Mutating a nanobody against ribosomal protein uL13

The target, large ribosomal subunit protein uL13: MPTYTPKAGDTTRSWYVIDASDVVLGRLASAAATLLRGKHKPTFTPNVDGGDFVIVINADKIAVSGDKLTKKFAYRHSGYPGGLRKRTIGELLEKHPTRVVENAIIGMLPHNKLGRQIQKKLKVYAGPDHPHAAQQPIPFEIKQVAQ

The starting nanobody: QVQLQESGGGLVQAGGSLRLSCAASGNTDLILMTGWYRQAPGKERELVASILFDGSTNYADSVKGRFTISRDNAKNTVYLQMNSLKPEDTAVYYCAALVLYEDDDDDDYFGGYQYWGQGTQVTVSS

Structure prediction before any mutation:
């Protein structure tokens, strides 16, 4: 039987699903970026999108380390709430967990045309459900070291 | 807006060490992630190391175990300690900060923008 050797542009892609519940954001983002880029594959080539699709579920239950969830900004003066205030990353994570998770992952991808292609393979959901069951995604467990 | 100032580059012999600094000013509380990138002549800019707002770190495989990224929040400064330097580490090193905006209350718009420093040259001689 002839041995098939994949080439650039001849890529077979898997789908992975990562449960973000109680996973530290930095760990999740690093793992997702690795899968999206294909760095887990022996055929990895840095200038070719040979990576996989990544589904993240339960983004609203992501963990962060340290106390970055505490409010860092107070109102500068007694003015109207919300109008001129910047929000902390912790506040954004409470309000828009999918967007914070997406941007953390995207920030670990190449910042060029290739990276913009790769990010299209990322699908982030706040709750436990996603619409990709037909793709038979493979559960991916992130191993966290005890802190 | 965020401004970044790199320092600490220079010439060093193989096996030596350097420590790069990236001082951030401006709206630094919106920084999701600060990273070090490098670009060797004729190559694409690549991520070397990054540190997320919560202190989590990520490294390129080529530098794991040799480079350490860290942050001093009181100084708004991110460091890259580079040990056991090799000639292939020679590059211009850039600091970059990914900043998140909540730009429009009406549209729930939410995006990131990457701010770059001017770069610092690291040269590792044989």
């Amino acid at each position: 039987m002839p041995t098939y050797t994949p080439k650039a542009g001849d890529t077979t892609r898997s789908w992975y699903v990562i449960d973000a519940s109680d996973v530290v954001l930095g760990r999740l983002a690093s793992a997702a970026a690795t899968l999206l880029r294909g760095k887990h594959k022996p055929t990895f080539t840095p200038n070719v999108d040979g990576g996989d699709f990544v589904i993240v579920i339960n983004a609203d239950k992501i963990a962060v380390s340290g106390d970055k969830l505490t409010k860092k900004f107070a109102y500068r003066h007694s003015g109207y709430p919300g109008g001129l205030r910047k929000r902390t990353i912790g506040e954004l994570l409470e309000k828009h967990p999918t967007r914070v998770v997406e941007n953390a992952i995207i920030g670990m991808l190449p910042h060029n045309k290739l990276g913009r292609q790769i990010q299209k393979k990322l699908k982030v959901y706040a709750g436990p459900d996603h619409p990709h069951a037909a793709q038979q995604p493979i559960p991916f467990e992130i191993k966290q070291v005890a802190q | 807006q965020v401004q970044l100032q790199e320092s600490g580059g220079g010439l060093v012999q193989a096996g030596g060490s350097l420590r790069l600094s990236c001082a951030a000013s401006g709206n630094t509380d919106l920084i999701l992630m600060t990273g070090w990138y490098r670009q060797a002549p004729g190559k694409e800019r690549e991520l070397v190391a990054s540190i997320l707002f919560d202190g989590s770190t990520n490294y390129a495989d080529s530098v794991k175990g040799r480079f350490t990224i860290s942050r001093d929040n009181a100084k708004n400064t991110v460091y890259l300690q580079m040990n056991s330097l090799k000639p292939e580490d020679t590059a211009v090193y850039y600091c970059a900060a990914l900043v998140l905006y909540e730009d429009d209350d009406d549209d729930d718009y939410f995006g990131g923008y990457q701010y770059w420093g001017q770069g610092t040259q690291v040269t590792v001689s044989s």

Numbering runs sequentially along each chain, without an antibody scheme. The site is largely helical: the binder's CDR1 lies against target Asn103, Ala104, Gly107 and Met108, CDR2 against Leu25, Val64 and Ser65, and CDR3 against Arg87, Ile89, Leu92 and Arg99. All structures and binding effects here are model predictions, not experimental findings. Each round mutates the incumbent, the best design so far.

1. Q: Could Leu98Glu cost the binder some of its grip? A: Yes, the predicted grip loosens drastically. This CDR3 leucine rests against target Asn103, and with glutamate the binder has no reliable pose. Burying a charge here is probably costly. Leucine stays.

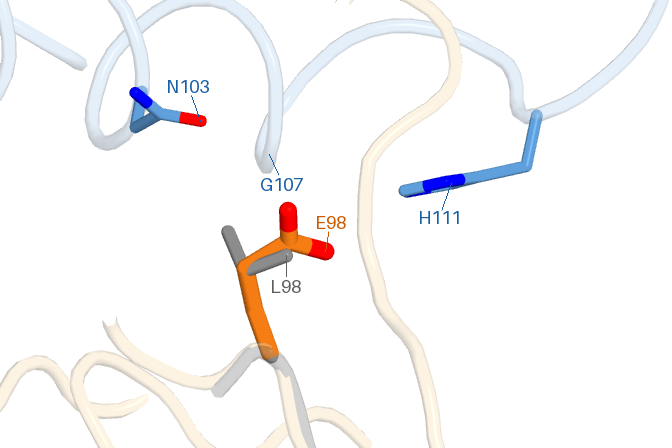
Leu98Glu overlaid on the earlier pose, with the old side chain gray, the new orange, and target Asn103, Gly107 and His111 blue. Throughout, dashed lines are the polar contacts of just the one model drawn; a bond that most other predictions lack is treated as absent in the text.

2. Q: Is Tyr101Arg worth making? A: Probably, as a gain in binding is predicted. Neither side chain at this CDR3 position touches the target steadily, so the effect seems indirect. Binder Leu30 gains target Thr88 and Ile89, while binder Asp29 leaves Phe73. This variant becomes the incumbent.

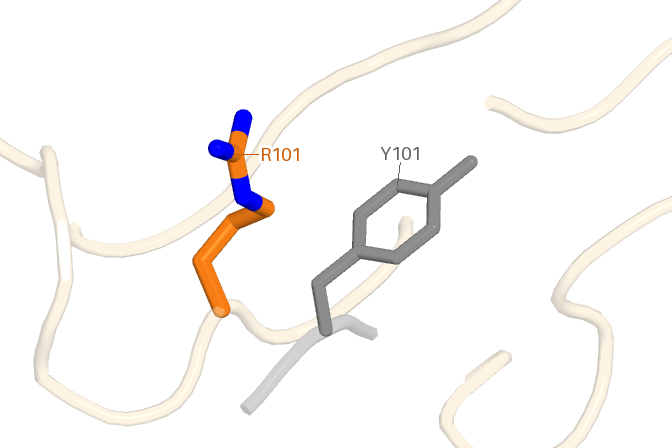
Tyr101Arg, with no target residue near enough to draw.

3. Q: Which way does affinity move with Thr28Tyr? A: Downward, in the model. Neither CDR1 residue makes lasting contact, but the pose shifts. Binder Asp61 gains a salt bridge to target Lys39, while binder Leu30, Tyr37 and Asp54 each lose a contact, apparently a poor trade. Threonine stays.

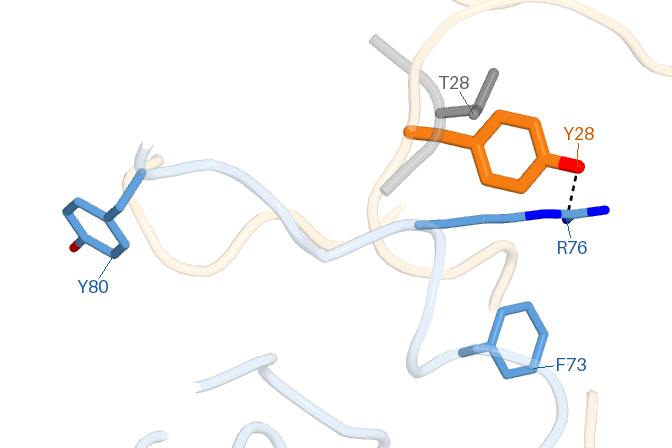
Thr28Tyr with target Phe73, Arg76 and Tyr80.

4. Q: Does Asp29Ile undermine what the incumbent does well? A: Yes, predicted binding weakens. The CDR1 aspartate grazes target Lys86, Arg87 and Ile89, whereas isoleucine settles against His77. An acid may suit these basic surroundings better, so aspartate remains.

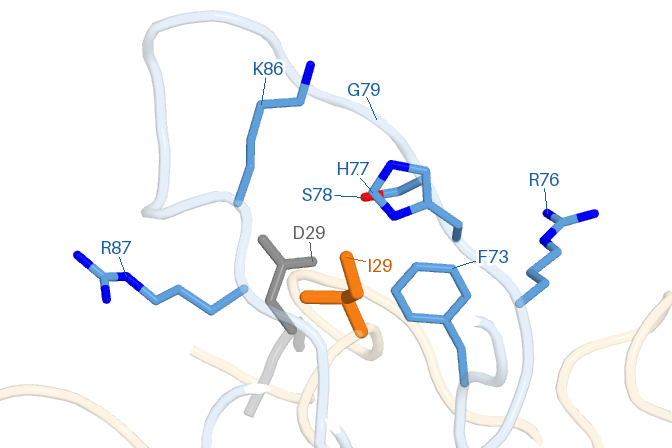
Asp29Ile with target Arg76, His77, Lys86 and Arg87.

5. Q: Could Glu102Asp and Tyr109His together loosen the binder's hold? A: No, the hold is predicted to tighten. In CDR3, the shorter Asp102 keeps the salt bridge to target Arg87 but leaves Leu92. His109 packs against and hydrogen-bonds to the target's own Glu102, where tyrosine had no steady partner. The pose shifts, giving binder Asp103 backbone hydrogen bonds to target His96 and Arg99, though binder Arg101 also nears that like-charged arginine. Both mutations carry forward, and neither can be credited alone.

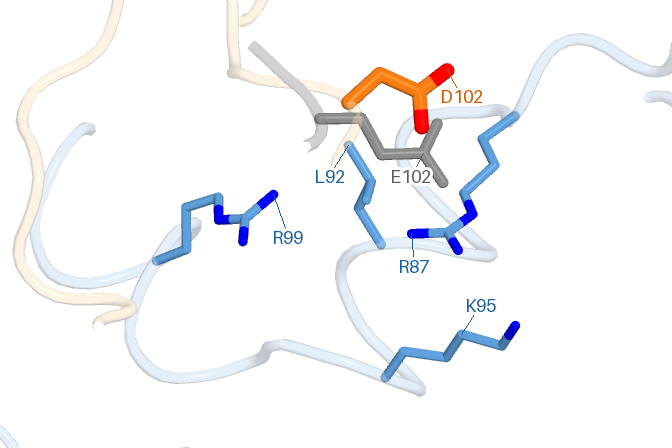
Glu102Asp with target Arg87, Leu92, Lys95 and Arg99.

6. Q: What about Asp105Ser, is it worthwhile? A: Not for binding, where little change is expected. The CDR3 aspartate only brushes target His96 and Arg99, while serine makes a backbone hydrogen bond to Arg99. Binder Asp104 gains a salt bridge to target Lys95, but binder Leu30 loses Leu92, perhaps cancelling the benefit. The incumbent stands.

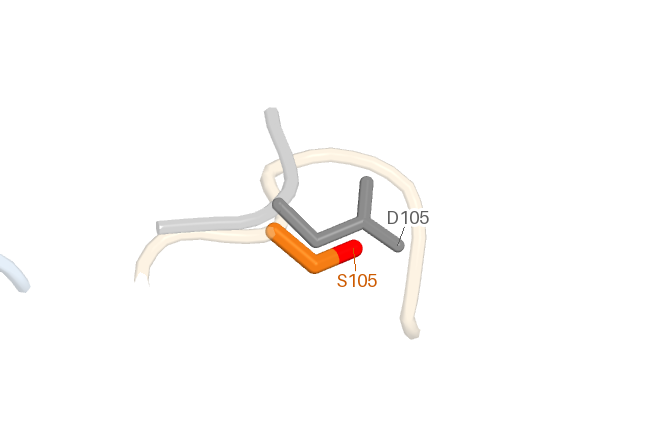
Asp105Ser, with no target residue within drawing range.

7. Q: Where does Leu30Phe take the affinity? A: Steeply downward, by prediction. The CDR1 leucine nestles against target Thr88, Ile89 and Leu92; phenylalanine keeps only Leu92 and adds Arg87. Binder Arg101 and Asp103 also lose backbone hydrogen bonds. The ring seems the wrong shape for this patch, and leucine stays.

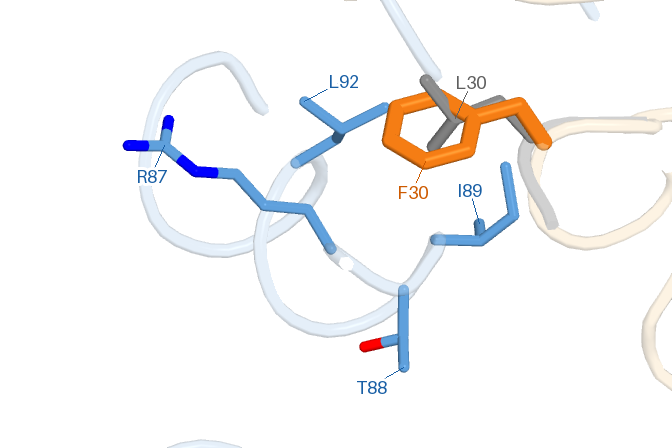
Leu30Phe with target Arg87, Thr88, Ile89 and Leu92.

8. Q: Does Asp54Ser erode the incumbent's strengths? A: Yes, predicted binding falls severely. This CDR2 aspartate sits against target Val64 and Ser65 and hydrogen-bonds to the Ser65 backbone. With serine, no dependable pose emerges, perhaps because the shorter, neutral side chain cannot replace that anchor. Aspartate is retained.

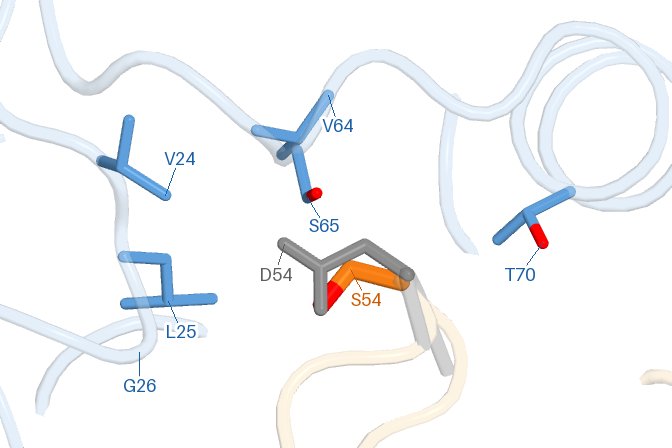
Asp54Ser overlaid on the earlier pose, with target Leu25, Val64 and Ser65.

9. Q: Might Gly55Asp weaken the grip? A: Yes, the modelled grip slackens. Neither residue at this CDR2 position holds the target, yet binder Leu30 loses target Ile89 and binder Asp103 loses its bond to His96. The loop may need glycine's backbone freedom. Glycine stays.

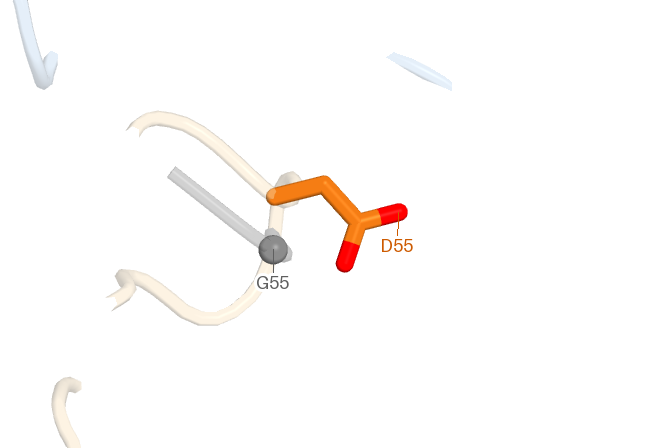
Gly55Asp, with no target residue close enough to show.

10. Q: Would Leu30Ile pay off? A: Probably not; binding is predicted to fall. Isoleucine only skims target Arg87 and Ile89, giving up leucine's packing on Thr88, Ile89 and Leu92, and the pose shifts. Together with the phenylalanine result, this suggests that shape matters here beyond hydrophobicity. Leucine remains.

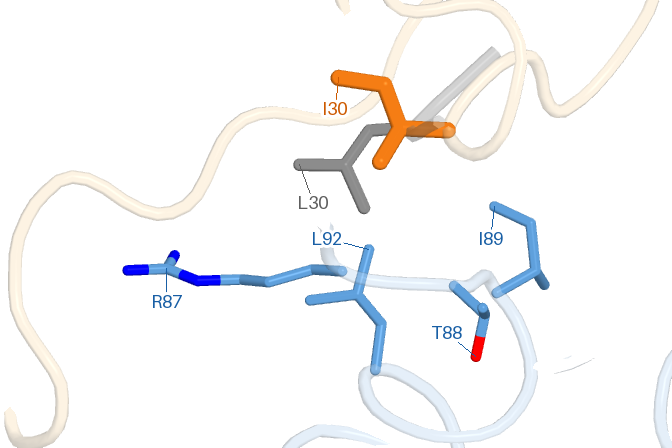
Leu30Ile with target Arg87, Thr88, Ile89 and Leu92.

11. Q: In which direction does Met33Ala move affinity? A: Far downward, the model predicts. The CDR1 methionine covers target Ala104, Gly107 and Met108, and alanine holds none of them steadily. Small residues leave this helix face open, so it probably takes a long nonpolar side chain to fill the space. Methionine stays.

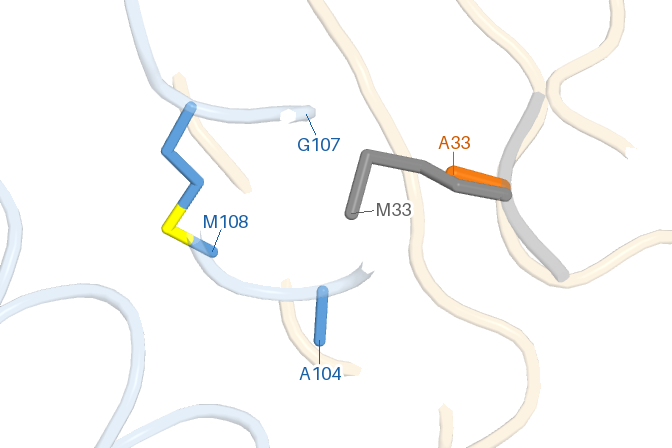
Met33Ala with target Ala104, Gly107 and Met108.

12. Q: Does Asp103Tyr undercut the incumbent? A: Yes, predicted binding drops sharply. The CDR3 aspartate forms a salt bridge with target Arg99 and backbone hydrogen bonds with His96 and Arg99. Tyrosine merely grazes target Asn103, and the pose shifts. Lost charge and added bulk may both contribute. Aspartate is kept.

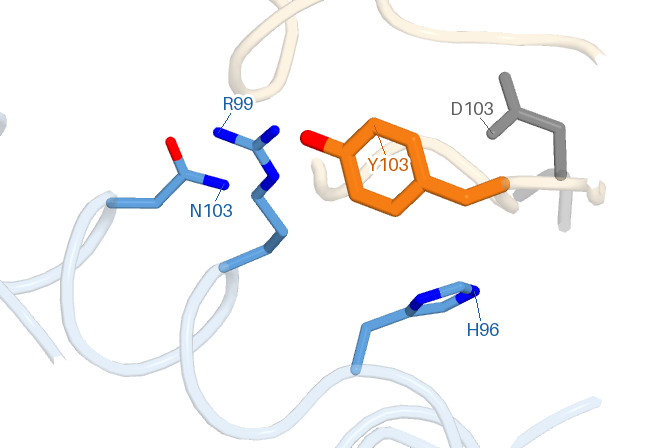
Asp103Tyr with target His96, Arg99 and Asn103.

13. Q: Could Leu32Gln cost the binder its hold? A: Yes, the predicted hold weakens greatly. The CDR1 leucine fits against target Asn103 and Ala104, while glutamine leaves the binder without a convincing pose. A polar amide probably sits badly in this mostly nonpolar spot. Leucine stays.

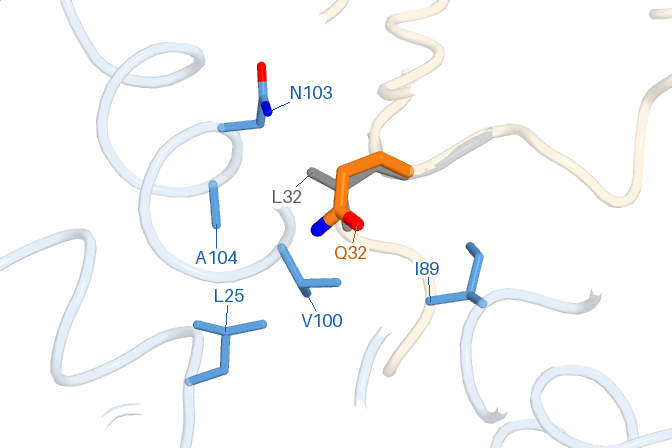
Leu32Gln overlaid on the earlier pose, with target Ile89, Asn103 and Ala104.

14. Q: Is Asn27Thr worth adopting? A: Probably not, since weaker binding is expected. Neither CDR1 residue touches the target consistently, but the pose shifts and binder Arg101 and Asp103 lose backbone hydrogen bonds. Local contacts do not explain why. Asparagine remains.

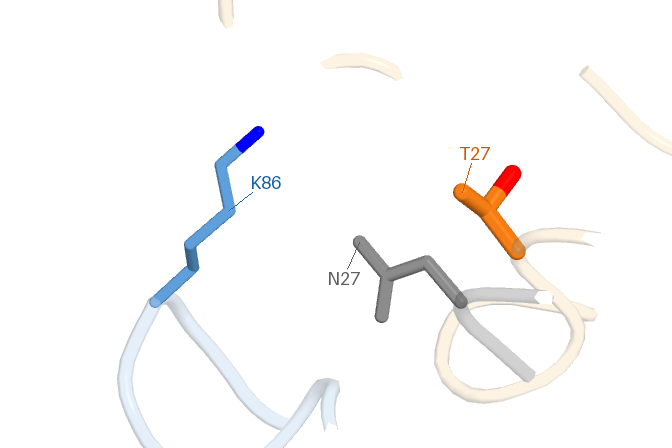
Asn27Thr with target Lys86.

15. Q: Which way does Asn58Leu send affinity? A: Downward, as computed. Both CDR2 side chains lean on target Met108, so the extra hydrophobicity finds no new partner. The decline may stem from elsewhere: binder Glu44 loses its hydrogen bond to target Asn112, and binder Asp102 its salt bridge to Arg87. Asparagine stays.

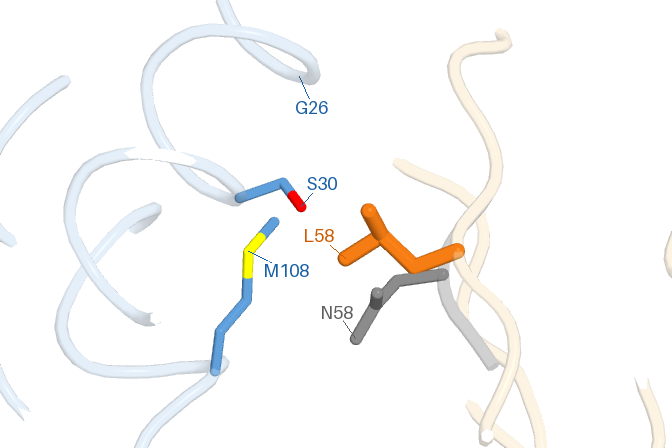
Asn58Leu with target Gly26, Ser30 and Met108.

16. Q: Does Ser56Tyr undermine the incumbent's binding? A: No, it is predicted to build on it. The CDR2 serine hardly reaches target Val24 and Gly26, whereas tyrosine lies against both and against Arg27. The broad ring probably covers surface that serine left unused. This variant becomes the incumbent.

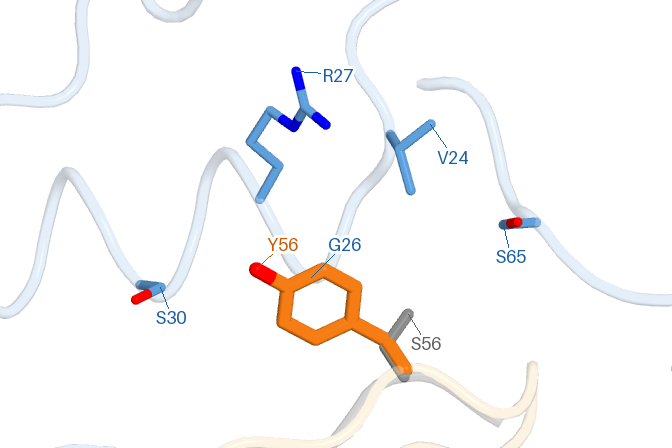
Ser56Tyr with target Val24, Gly26 and Arg27.

17. Q: Could Gly112Ala loosen the grip? A: No, the predicted grip stays about as before. In CDR3, alanine's methyl turns a glancing touch on target Asn103 into packing. Other packing appears too, but binder Arg101 and Asp103 lose backbone hydrogen bonds to target Arg99, which may offset it. The incumbent stands.

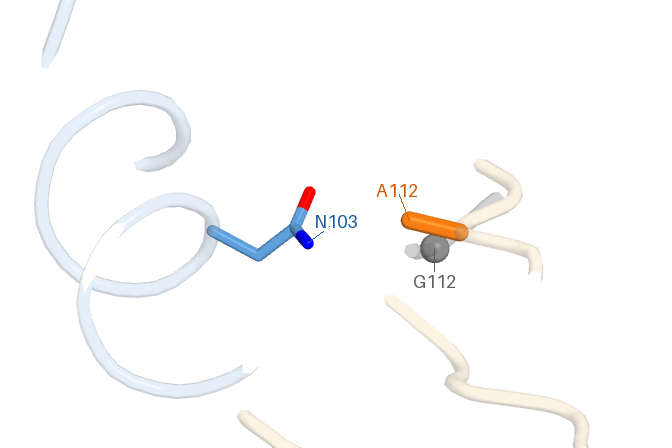
Gly112Ala with target Asn103.

The best design carries Ser56Tyr, Tyr101Arg, Glu102Asp and Tyr109His, and is predicted to bind far better than the start, with a confidently modelled interface.

Its sequence: QVQLQESGGGLVQAGGSLRLSCAASGNTDLILMTGWYRQAPGKERELVASILFDGYTNYADSVKGRFTISRDNAKNTVYLQMNSLKPEDTAVYYCAALVLRDDDDDDDHFGGYQYWGQGTQVTVSS

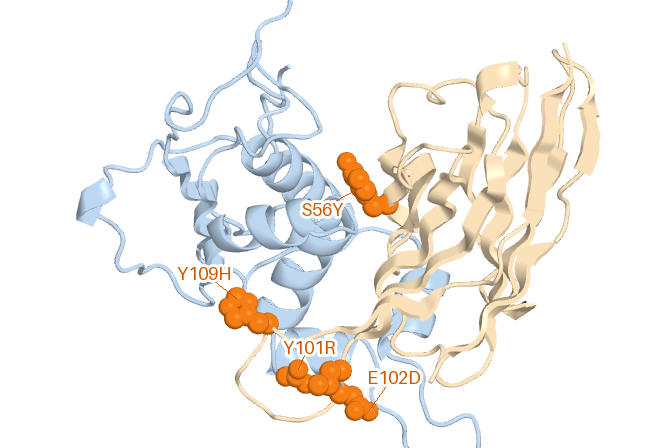
The final complex, with the target pale blue, the binder pale orange and the mutated side chains as orange spheres.

What does this target want from a binder? The predictions favor a well-fitted nonpolar core: binder Leu30 on target Thr88, Ile89 and Leu92, Leu32 and Leu98 against target Asn103, and Met33 across target Ala104, Gly107 and Met108. Binder Leu52, Phe53 and Leu100 also pack there, though no round varies them.

Around that core, the predictions favor binder Asp54 bonding to the target's Ser65 backbone, a tyrosine at binder position 56 over target Val24, Gly26 and Arg27, and an acidic CDR3 facing the target's basic residues, especially binder Asp103 at Arg99. Binder Arg101 seems to help indirectly, and Asp102 and His109 are supported only as a pair.

The predictions argue against polar or charged replacements for the binder's core leucines, reshaping Leu30, shortening Met33, and giving up Asp54 or Asp103. Extra hydrophobicity at binder positions 29 and 58 is also disfavored, and even residues with no steady contact, such as binder Asn27, Thr28 and Gly55, call for caution.